The target was a contact-dependent growth inhibition system immunity protein from Oxalobacteraceae.

Target sequence: MNSSDEALHQFFGGYFHQDWQLDDPTWQVVISRFLRESPPTDSALVAAGIERLISDSSPDETLCCVVQKLGCDYWPGSFSEMRIWLKQVVSELR

Starting minibinder sequence: SKTLRERVVEHFFRLFEKDLREAEETGSEEAAERAERYLRLALKFAPGDPKAIAVLIEAIRAQ

Backbone model:
Amino acid sequence: MNSSDEALHQFFGGYFHQDWQLDDPTWQVVISRFLRESPPTDSALVAAGIERLISDSSPDETLCCVVQKLGCDYWPGSFSEMRIWLKQVVSELR
Amino acid sequence: SKTLRERVVEHFFRLFEKDLREAEETGSEEAAERAERYLRLALKFAPGDPKAIAVLIEAIRAQ
Repeated sequence: MNSSDEALHQFFGGYFHQDWQLDDPTWQVVISRFLRESPPTDSALVAAGIERLISDSSPDETLCCVVQKLGCDYWPGSFSEMRIWLKQVVSELR
Repeated sequence: SKTLRERVVEHFFRLFEKDLREAEETGSEEAAERAERYLRLALKFAPGDPKAIAVLIEAIRAQ
């Protein structure tokens, strides 16, 4: 596991874990907390890692599988919505 | 300056403590189950010997 994958596992597994909605009401609030708690180097590393996943993963089902294996329990509603959501996450991190 | 891993570990420990307190105060089995999951997650991300971590988990469950 390279350091980008490790950071993504920590991000998705740590911030979008099974019970994440008990701590934060929406995914946008989760991102706001991550940014408040993290130095810019961490948010840049995570954003770059997500961009790489988006670029490297096709079709949408593959992207969903990869993100879920990284520990993400957030489900945006469909496979294509996962790609849209991840782009929104990158935008919020940048 | 804490690393991302350290912040994740600390967050899960805080959630563990919160849910353990709720379970103790209310008798909630659901809170106890969440507390166990959060402790296991904290230990999964924590640095250290995985076998030592498993021993600590079992000691906590015996409480």

All structures and outcomes here were computed predictions about the interface, and none was checked by experiment.

The first variant carried p.Tyr38Ser, in helix 2 of the binder, where the tyrosine had packed against the target's His17. It was disfavored by the calculation, so the starting design remained the parent sequence, the one on which further edits were made. No reliable binding arrangement emerged. Serine was probably too small to replace an aromatic ring lying against a histidine.

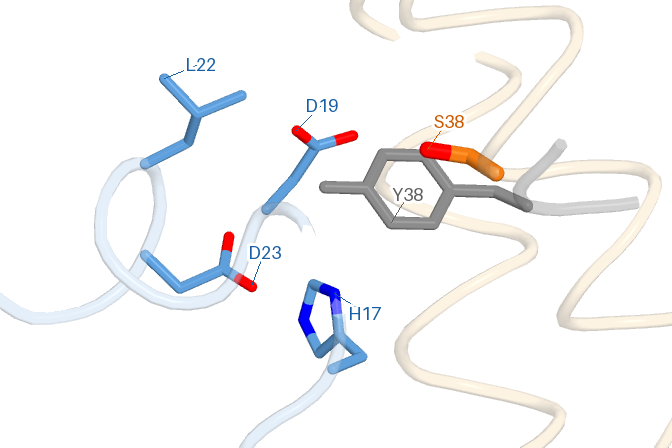
The p.Tyr38Ser edit beside target His17, Asp19, Leu22 and Asp23, with the old side chain in gray, the new one in orange and target residues in blue. Only one of the repeated predictions is pictured each time, with dashes for its possible hydrogen bonds; the text goes by what most predictions agree on, which may be fewer bonds.

Next came p.Leu4Phe + p.Arg7Asn, both in helix 1. Binder Leu4 had rested against target Ala7, Gln10 and Phe34, while binder Arg7 had hydrogen-bonded to the target's Glu37 backbone and Ser38 and formed a salt bridge with its Asp42. The calculation disfavored the pair and could not place the binder with confidence. Short, neutral asparagine cannot form a salt bridge, a plausible cost, although the bulkier phenylalanine may also have contributed.

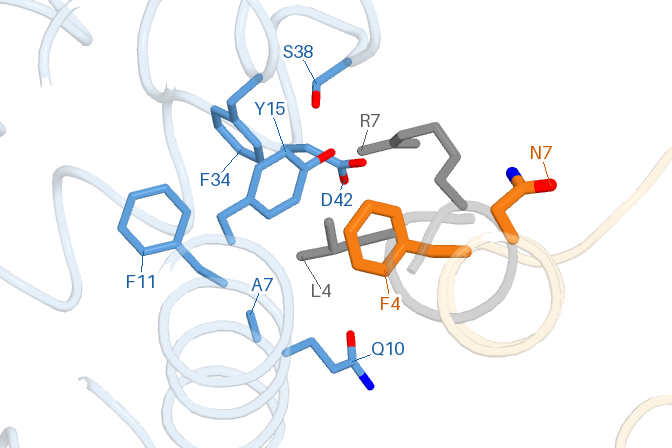
The p.Leu4Phe + p.Arg7Asn variant laid onto the earlier pose, near target Ala7, Gln10, Phe34, Ser38 and Asp42.

In p.His11Met + p.Leu15Lys + p.Tyr38Asn, both helices changed. On binder helix 1, His11 had hydrogen-bonded to target Asp23 and Leu15 had leaned on the same aspartate; binder Tyr38 had met target His17. This variant was disfavored, and its contacts were uncertain. Losing the ring at position 38 may have mattered again, but the edits could not be judged separately.

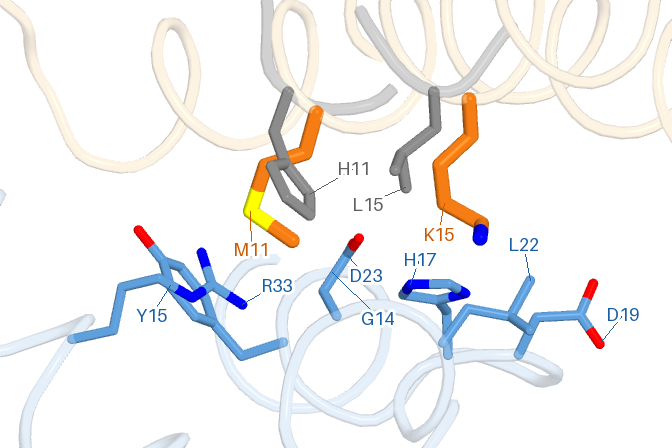
The p.Leu15Lys and p.His11Met edits among target residues including Gly14, Leu22, Asp23 and Arg33.

The edits p.Arg37Asn + p.Phe45Tyr lay along helix 2. Binder Arg37 had formed a salt bridge with target Asp19, and binder Phe45 had covered His9, Gln10 and Gly13 on a target helix. The calculation disfavored the combination, giving no dependable pose. Either the lost charge pair or the new hydroxyl in a closely packed spot could have been responsible.

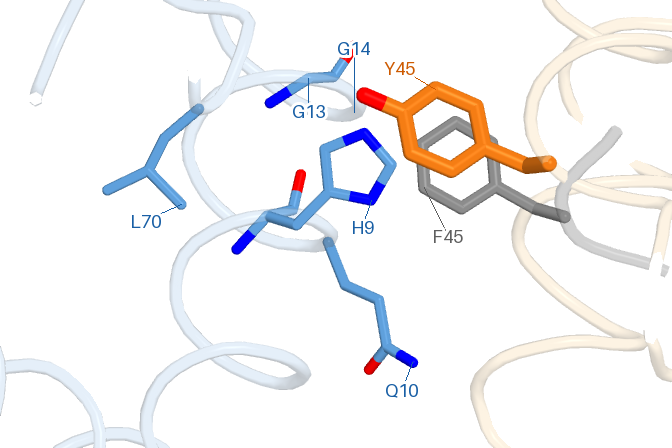
The p.Phe45Tyr edit overlaid on the earlier pose, with target His9, Gln10, Gly13, Gly14 and Leu70.

With p.Val8Tyr, the change fell on a helix 1 valine that had sat against target Gln10 and Gly14. Tyrosine was disfavored there, and the binder's position was left unresolved. Glycine has no side chain, so a partner helix can approach it closely; a large ring probably did not fit where compact valine had.

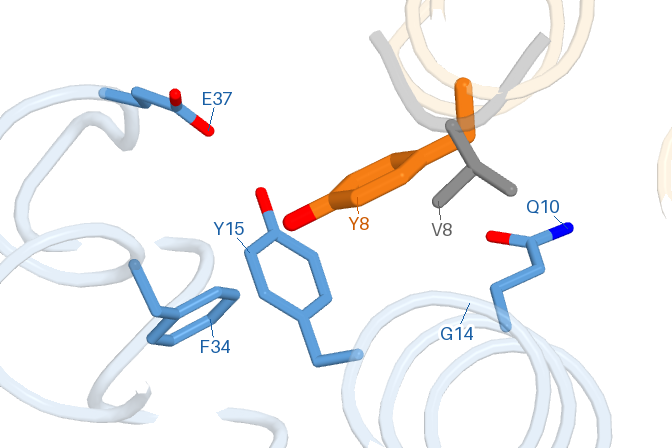
The p.Val8Tyr variant superimposed on the earlier pose, beside target Gln10, Gly14, Tyr15, Phe34 and Glu37.

Another variant combined p.Leu4Phe + p.Arg7His + p.Phe45Leu. In the parent sequence, the leucine had touched target Ala7, Gln10 and Phe34, the arginine target Glu37, Ser38 and Asp42, and the phenylalanine target His9, Gln10 and Gly13. The set was disfavored by the calculation, with no trustworthy interface to inspect. Histidine, shorter than arginine and mostly uncharged, seemed unlikely to keep the salt bridge, though either packing change could also have hurt.

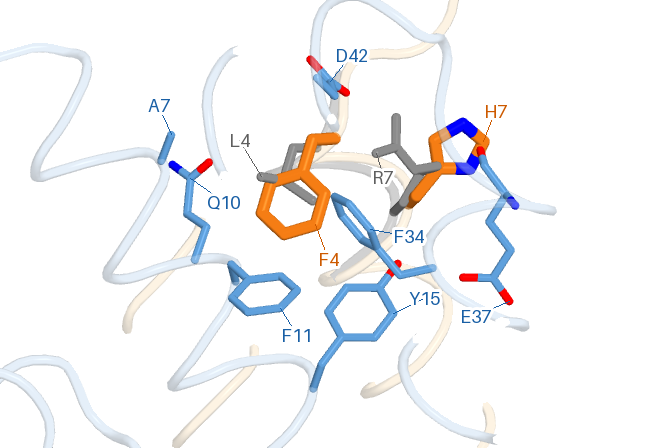
The p.Leu4Phe and p.Arg7His edits laid onto the earlier pose, near target Ala7, Gln10, Phe34, Glu37 and Asp42.

The pair p.Leu15Phe + p.Arg34Asp replaced a helix 1 leucine next to target Asp23 and a helix 2 arginine lying against target Leu22. The calculation disfavored it, and no clear docking was found. One possible reason was repulsion, since the new aspartate would have brought negative charge toward a target stretch already bearing Asp19 and Asp23. The phenylalanine's share was unknown.

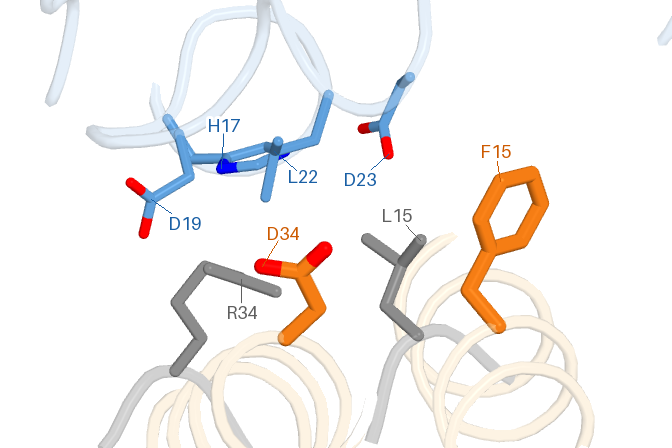
The p.Leu15Phe + p.Arg34Asp edits with target His17, Asp19, Leu22 and Asp23.

Aromatic side chains grew in p.Phe12Tyr + p.Tyr38Trp. Binder Phe12, in helix 1, had contacted target Gly14 and His17, sharing that histidine with binder Tyr38. This variant was disfavored and yielded no convincing pose. The space around target His17 may have had little tolerance for an added hydroxyl, a wider ring system, or both.

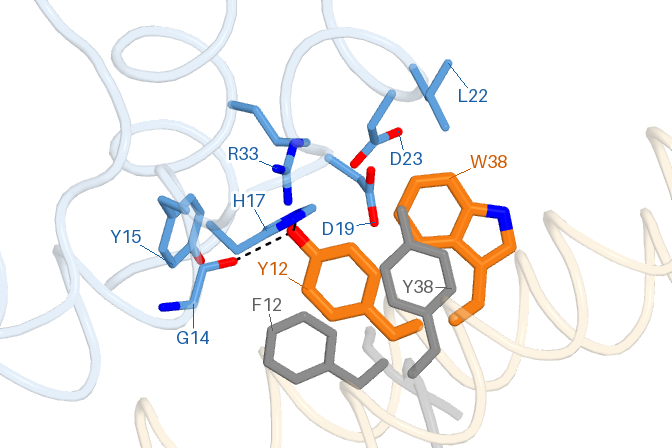
The p.Phe12Tyr + p.Tyr38Trp edits amid target residues including Gly14, His17, Asp19 and Leu22.

On its own, p.Phe12Ile exchanged the ring that had met target Gly14 and His17 for a branched aliphatic group. The calculation disfavored the exchange, leaving the new contacts undetermined. Because isoleucine is also hydrophobic, the result suggested that the reach and flat face of phenylalanine mattered here.

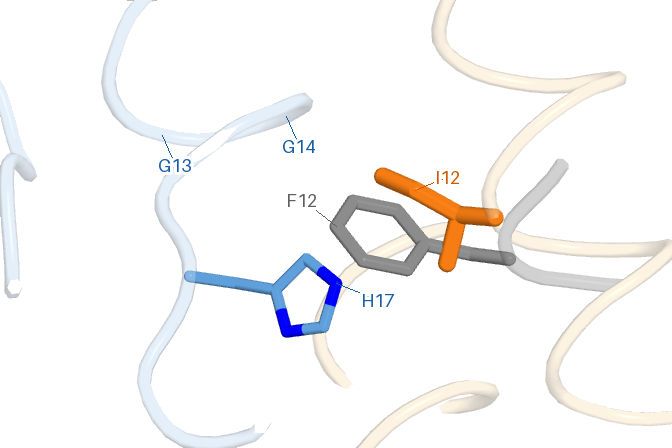
The p.Phe12Ile edit next to target Gly13, Gly14 and His17.

Then p.Phe45Met put a flexible chain in place of the helix 2 ring that had lain across target His9, Gln10 and Gly13. Methionine was disfavored, and the binder could not be positioned reliably. A rigid ring may have covered the shallow surface at the target's glycine more effectively.

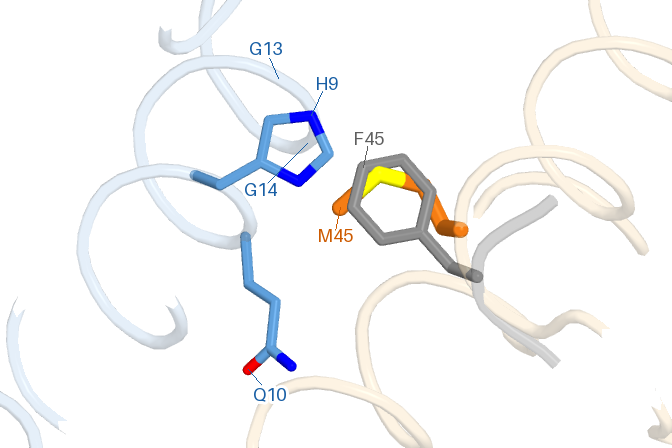
The p.Phe45Met edit with target His9, Gln10, Gly13 and Gly14.

The edit p.Tyr38Phe removed just the hydroxyl from the binder ring that had packed against target His17. The calculation strongly favored it, and this variant became the parent sequence. Binder Phe38 kept that contact and also reached target Asp19 and Leu22, while binder Leu15 and Arg34 lost their packing against target Asp23 and Leu22, respectively. Burying a hydroxyl without a good hydrogen-bond partner is costly, so its removal plausibly let the ring settle against the target loop.

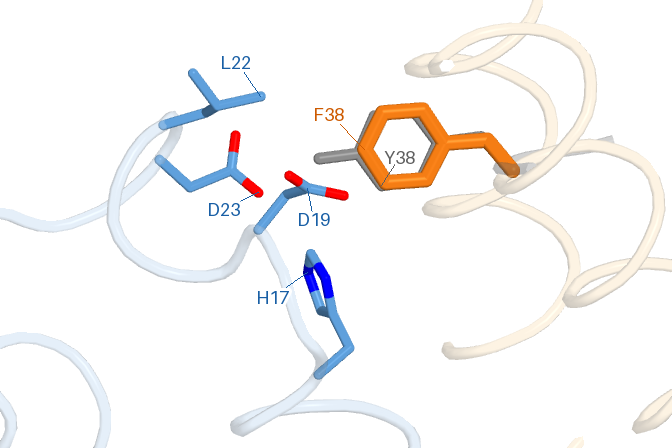
The p.Tyr38Phe edit beside target His17, Asp19, Leu22 and Asp23.

On that background, p.Phe45Leu altered the binder residue that still covered target His9, Gln10 and Gly13. It was strongly disfavored by the calculation, and no credible complex resulted. Like methionine, leucine preserved hydrophobic character without the ring, strengthening the inference that this patch suited a broad, flat side chain.

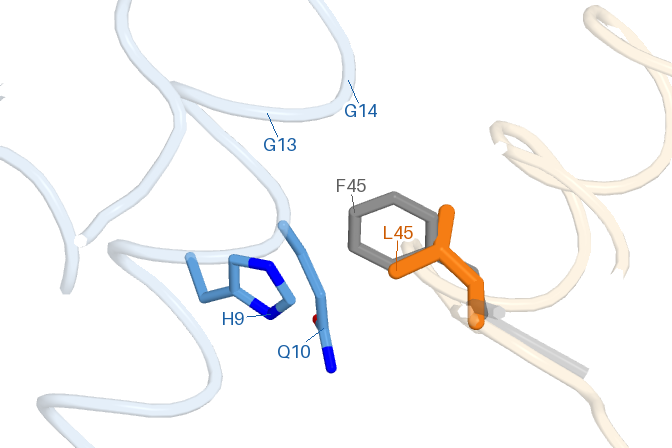
The p.Phe45Leu variant overlaid on the earlier pose, with target His9, Gln10, Gly13 and Gly14.

The following variant was p.Glu17Val + p.Phe38Tyr + p.Leu43Ile. Binder Glu17 in helix 1 and Leu43 in helix 2 had made no consistent target contact, whereas binder Phe38 had touched target His17, Asp19 and Leu22. The calculation disfavored it by a wide margin, and its placement was uncertain. The restored hydroxyl was the likeliest cause, given the earlier isolated comparison at position 38, although the other edits could have contributed.

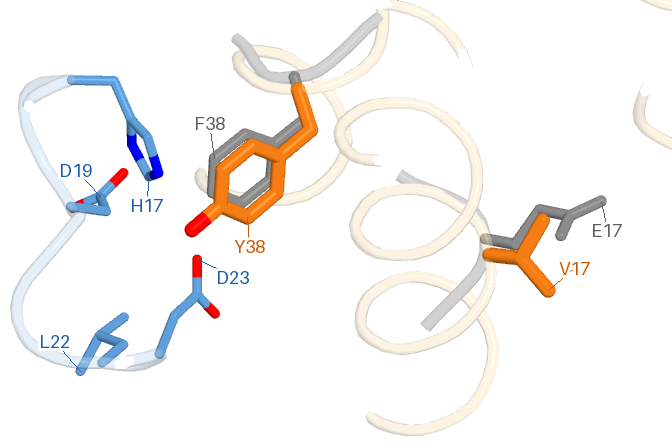
The p.Phe38Tyr and p.Glu17Val edits, drawn with target His17, Asp19, Leu22 and Asp23.

Helix 1 changed in p.His11Met + p.Lys18Arg. Binder His11 had hydrogen-bonded to target Asp23, and binder Lys18 had lacked a regular partner on the target. This pair was favored by the calculation, and both edits joined the parent sequence. Binder Met11 packed against target Gly14 and binder Arg18 formed a salt bridge with target Asp23, while binder Phe38 lost touch with target Leu22. Arginine seemingly took over the aspartate as methionine added nonpolar packing. Neither could be credited alone, and the same methionine had earlier appeared in a disfavored combination.

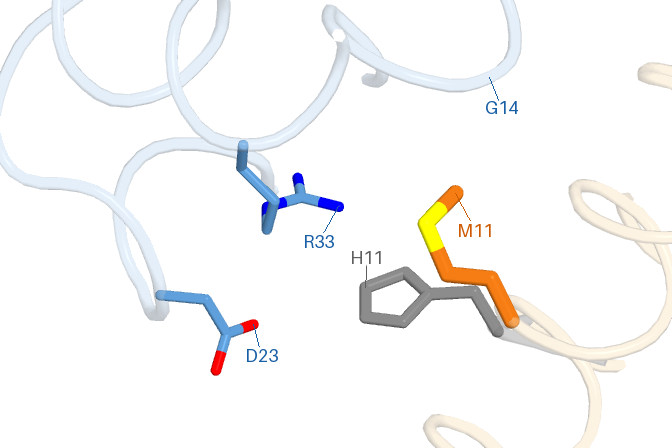
The p.His11Met edit near target Gly14, Asp23 and Arg33.

Polar side chains replaced hydrophobic ones in p.Leu4Lys + p.Phe38Asn. In the parent sequence at this stage, binder Leu4 had contacted target Gln10 and Phe34, and binder Phe38 target His17 and Asp19. The variant was heavily disfavored, with no well-defined binding mode. Lysine and asparagine are costly to withdraw from water, so either might have undermined these packing sites.

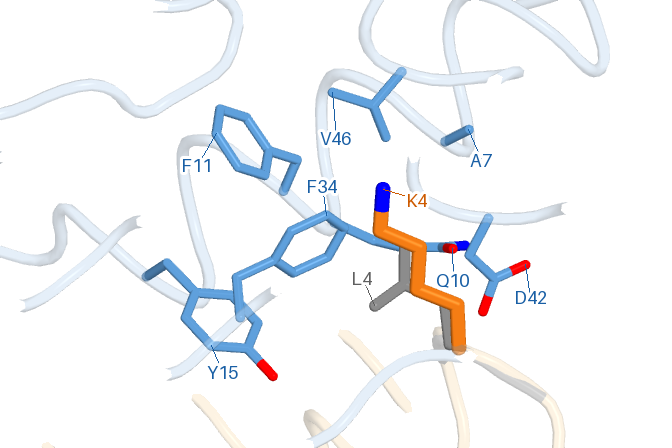
The p.Leu4Lys edit laid onto the earlier pose, among target residues including Gln10, Phe11, Tyr15 and Phe34.

The combination p.Arg7Met + p.Phe12Tyr + p.Phe45Val involved the binder arginine that had engaged target Glu37, Ser38 and Asp42, the ring against target Gly14 and His17, and the ring over target His9, Gln10 and Gly13. The calculation strongly disfavored it. The binder was modelled in a different pose, with its Met7 against target Trp75, its Tyr12 grazing target Cys65 and its Val45 just reaching target Gln68. Changing several anchors together probably left too little to hold it at the original site.

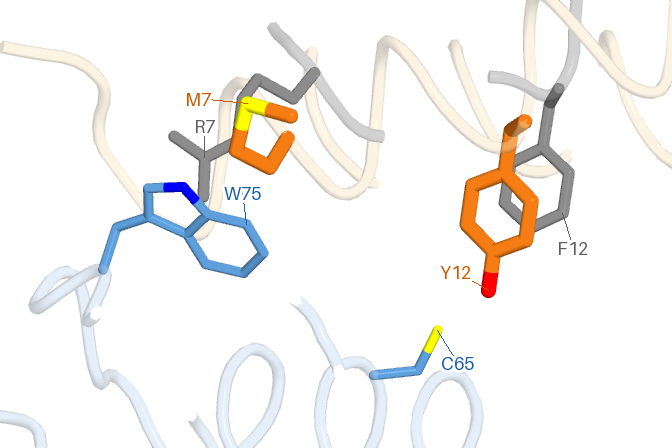
The p.Arg7Met and p.Phe12Tyr edits, with the old binder laid onto the new pose beside target Cys65 and Trp75.

Tyrosines entered both helices with p.Leu4Tyr + p.Arg37Tyr. Binder Leu4 had nestled against target Gln10 and Phe34, and binder Arg37 had lain along target Gln18 while pairing with target Asp19. This variant was disfavored by a large margin, and its contacts could not be assigned. Crowding at position 4, loss of the salt bridge, or both offered reasonable explanations.

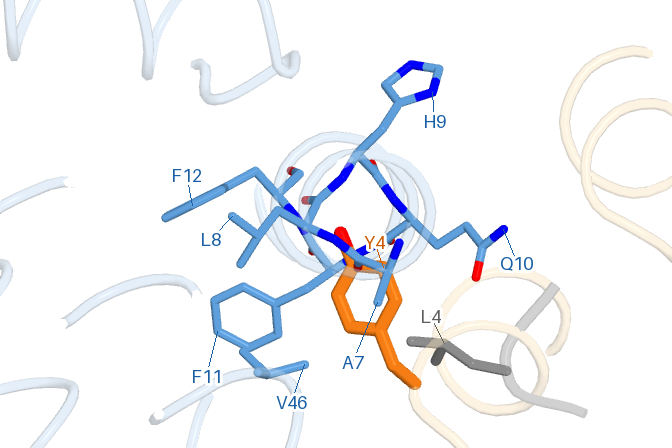
The p.Leu4Tyr edit superimposed on the earlier pose, near target residues including Ala7, Gln10, Phe11 and Val46.

In p.Glu17Val + p.Asp19Glu + p.Pro47Ala, the edits fell on the binder's Glu17 and Asp19 in helix 1 and its Pro47 in a loop, none of which had held a persistent target contact. The calculation strongly favored the set, and it became the parent sequence. Binder Val17 and Ala47 still had no steady partner on the target, binder Glu19 only brushed target Leu22, and binder Arg5 gained a backbone hydrogen bond to target Gln10. These small changes did not explain so large a gain. An effect on the binder's own fold was conceivable, since glutamate suits helices better than aspartate, but no edit was isolated.

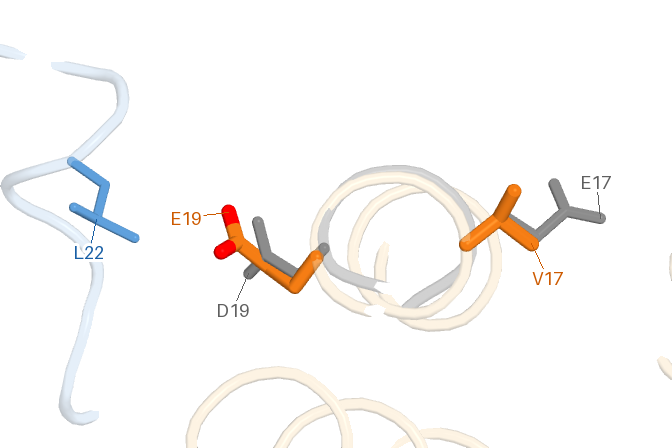
The binder's p.Asp19Glu and p.Glu17Val edits, shown with target Leu22.

That variant was the best overall, strongly favored by the calculation over the starting design and with a confidently predicted interface. It carried p.His11Met + p.Glu17Val + p.Lys18Arg + p.Asp19Glu + p.Tyr38Phe + p.Pro47Ala.

Final sequence: SKTLRERVVEMFFRLFVRELREAEETGSEEAAERAERFLRLALKFAAGDPKAIAVLIEAIRAQ

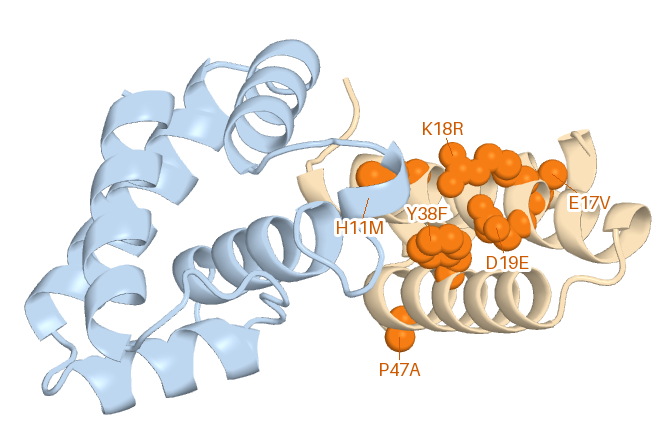
The whole final complex, with the target in pale blue, the binder in pale orange and side chains that differ from the start as orange spheres.

For this target, the predictions favored a closely fitted hydrophobic center. Phenylalanine was the preferred residue among those tried at binder positions 12, 38 and 45, the first two meeting target His17 and the last covering target His9, Gln10 and Gly13. Single edits supported each of these choices, as well as compact valine over tyrosine at position 8, against target Gly14. Binder Leu4, on target Gln10 and Phe34, and binder Met11, on target Gly14, extended the packing, though they were tested only in combinations.

Around that center, the predictions favored long, positive side chains facing the target's aspartates: binder Arg7 with target Asp42, binder Arg18 with target Asp23, and binder Arg37 with target Asp19. In the final model, binder Arg34 also lay against target Asp19 and Leu22, and the never-edited binder Arg5 against target Gln10. The case for these arginines rested on modelled contacts and combined edits, so it was less direct.

The changes to avoid, by these predictions, were aliphatic replacements for the rings at binder positions 12 and 45, a hydroxyl or small polar side chain at 38, and a bulky ring at 8. More tentatively, the calculation also disfavored aromatic or charged residues at position 4 and the loss of arginine at 7, 34 or 37.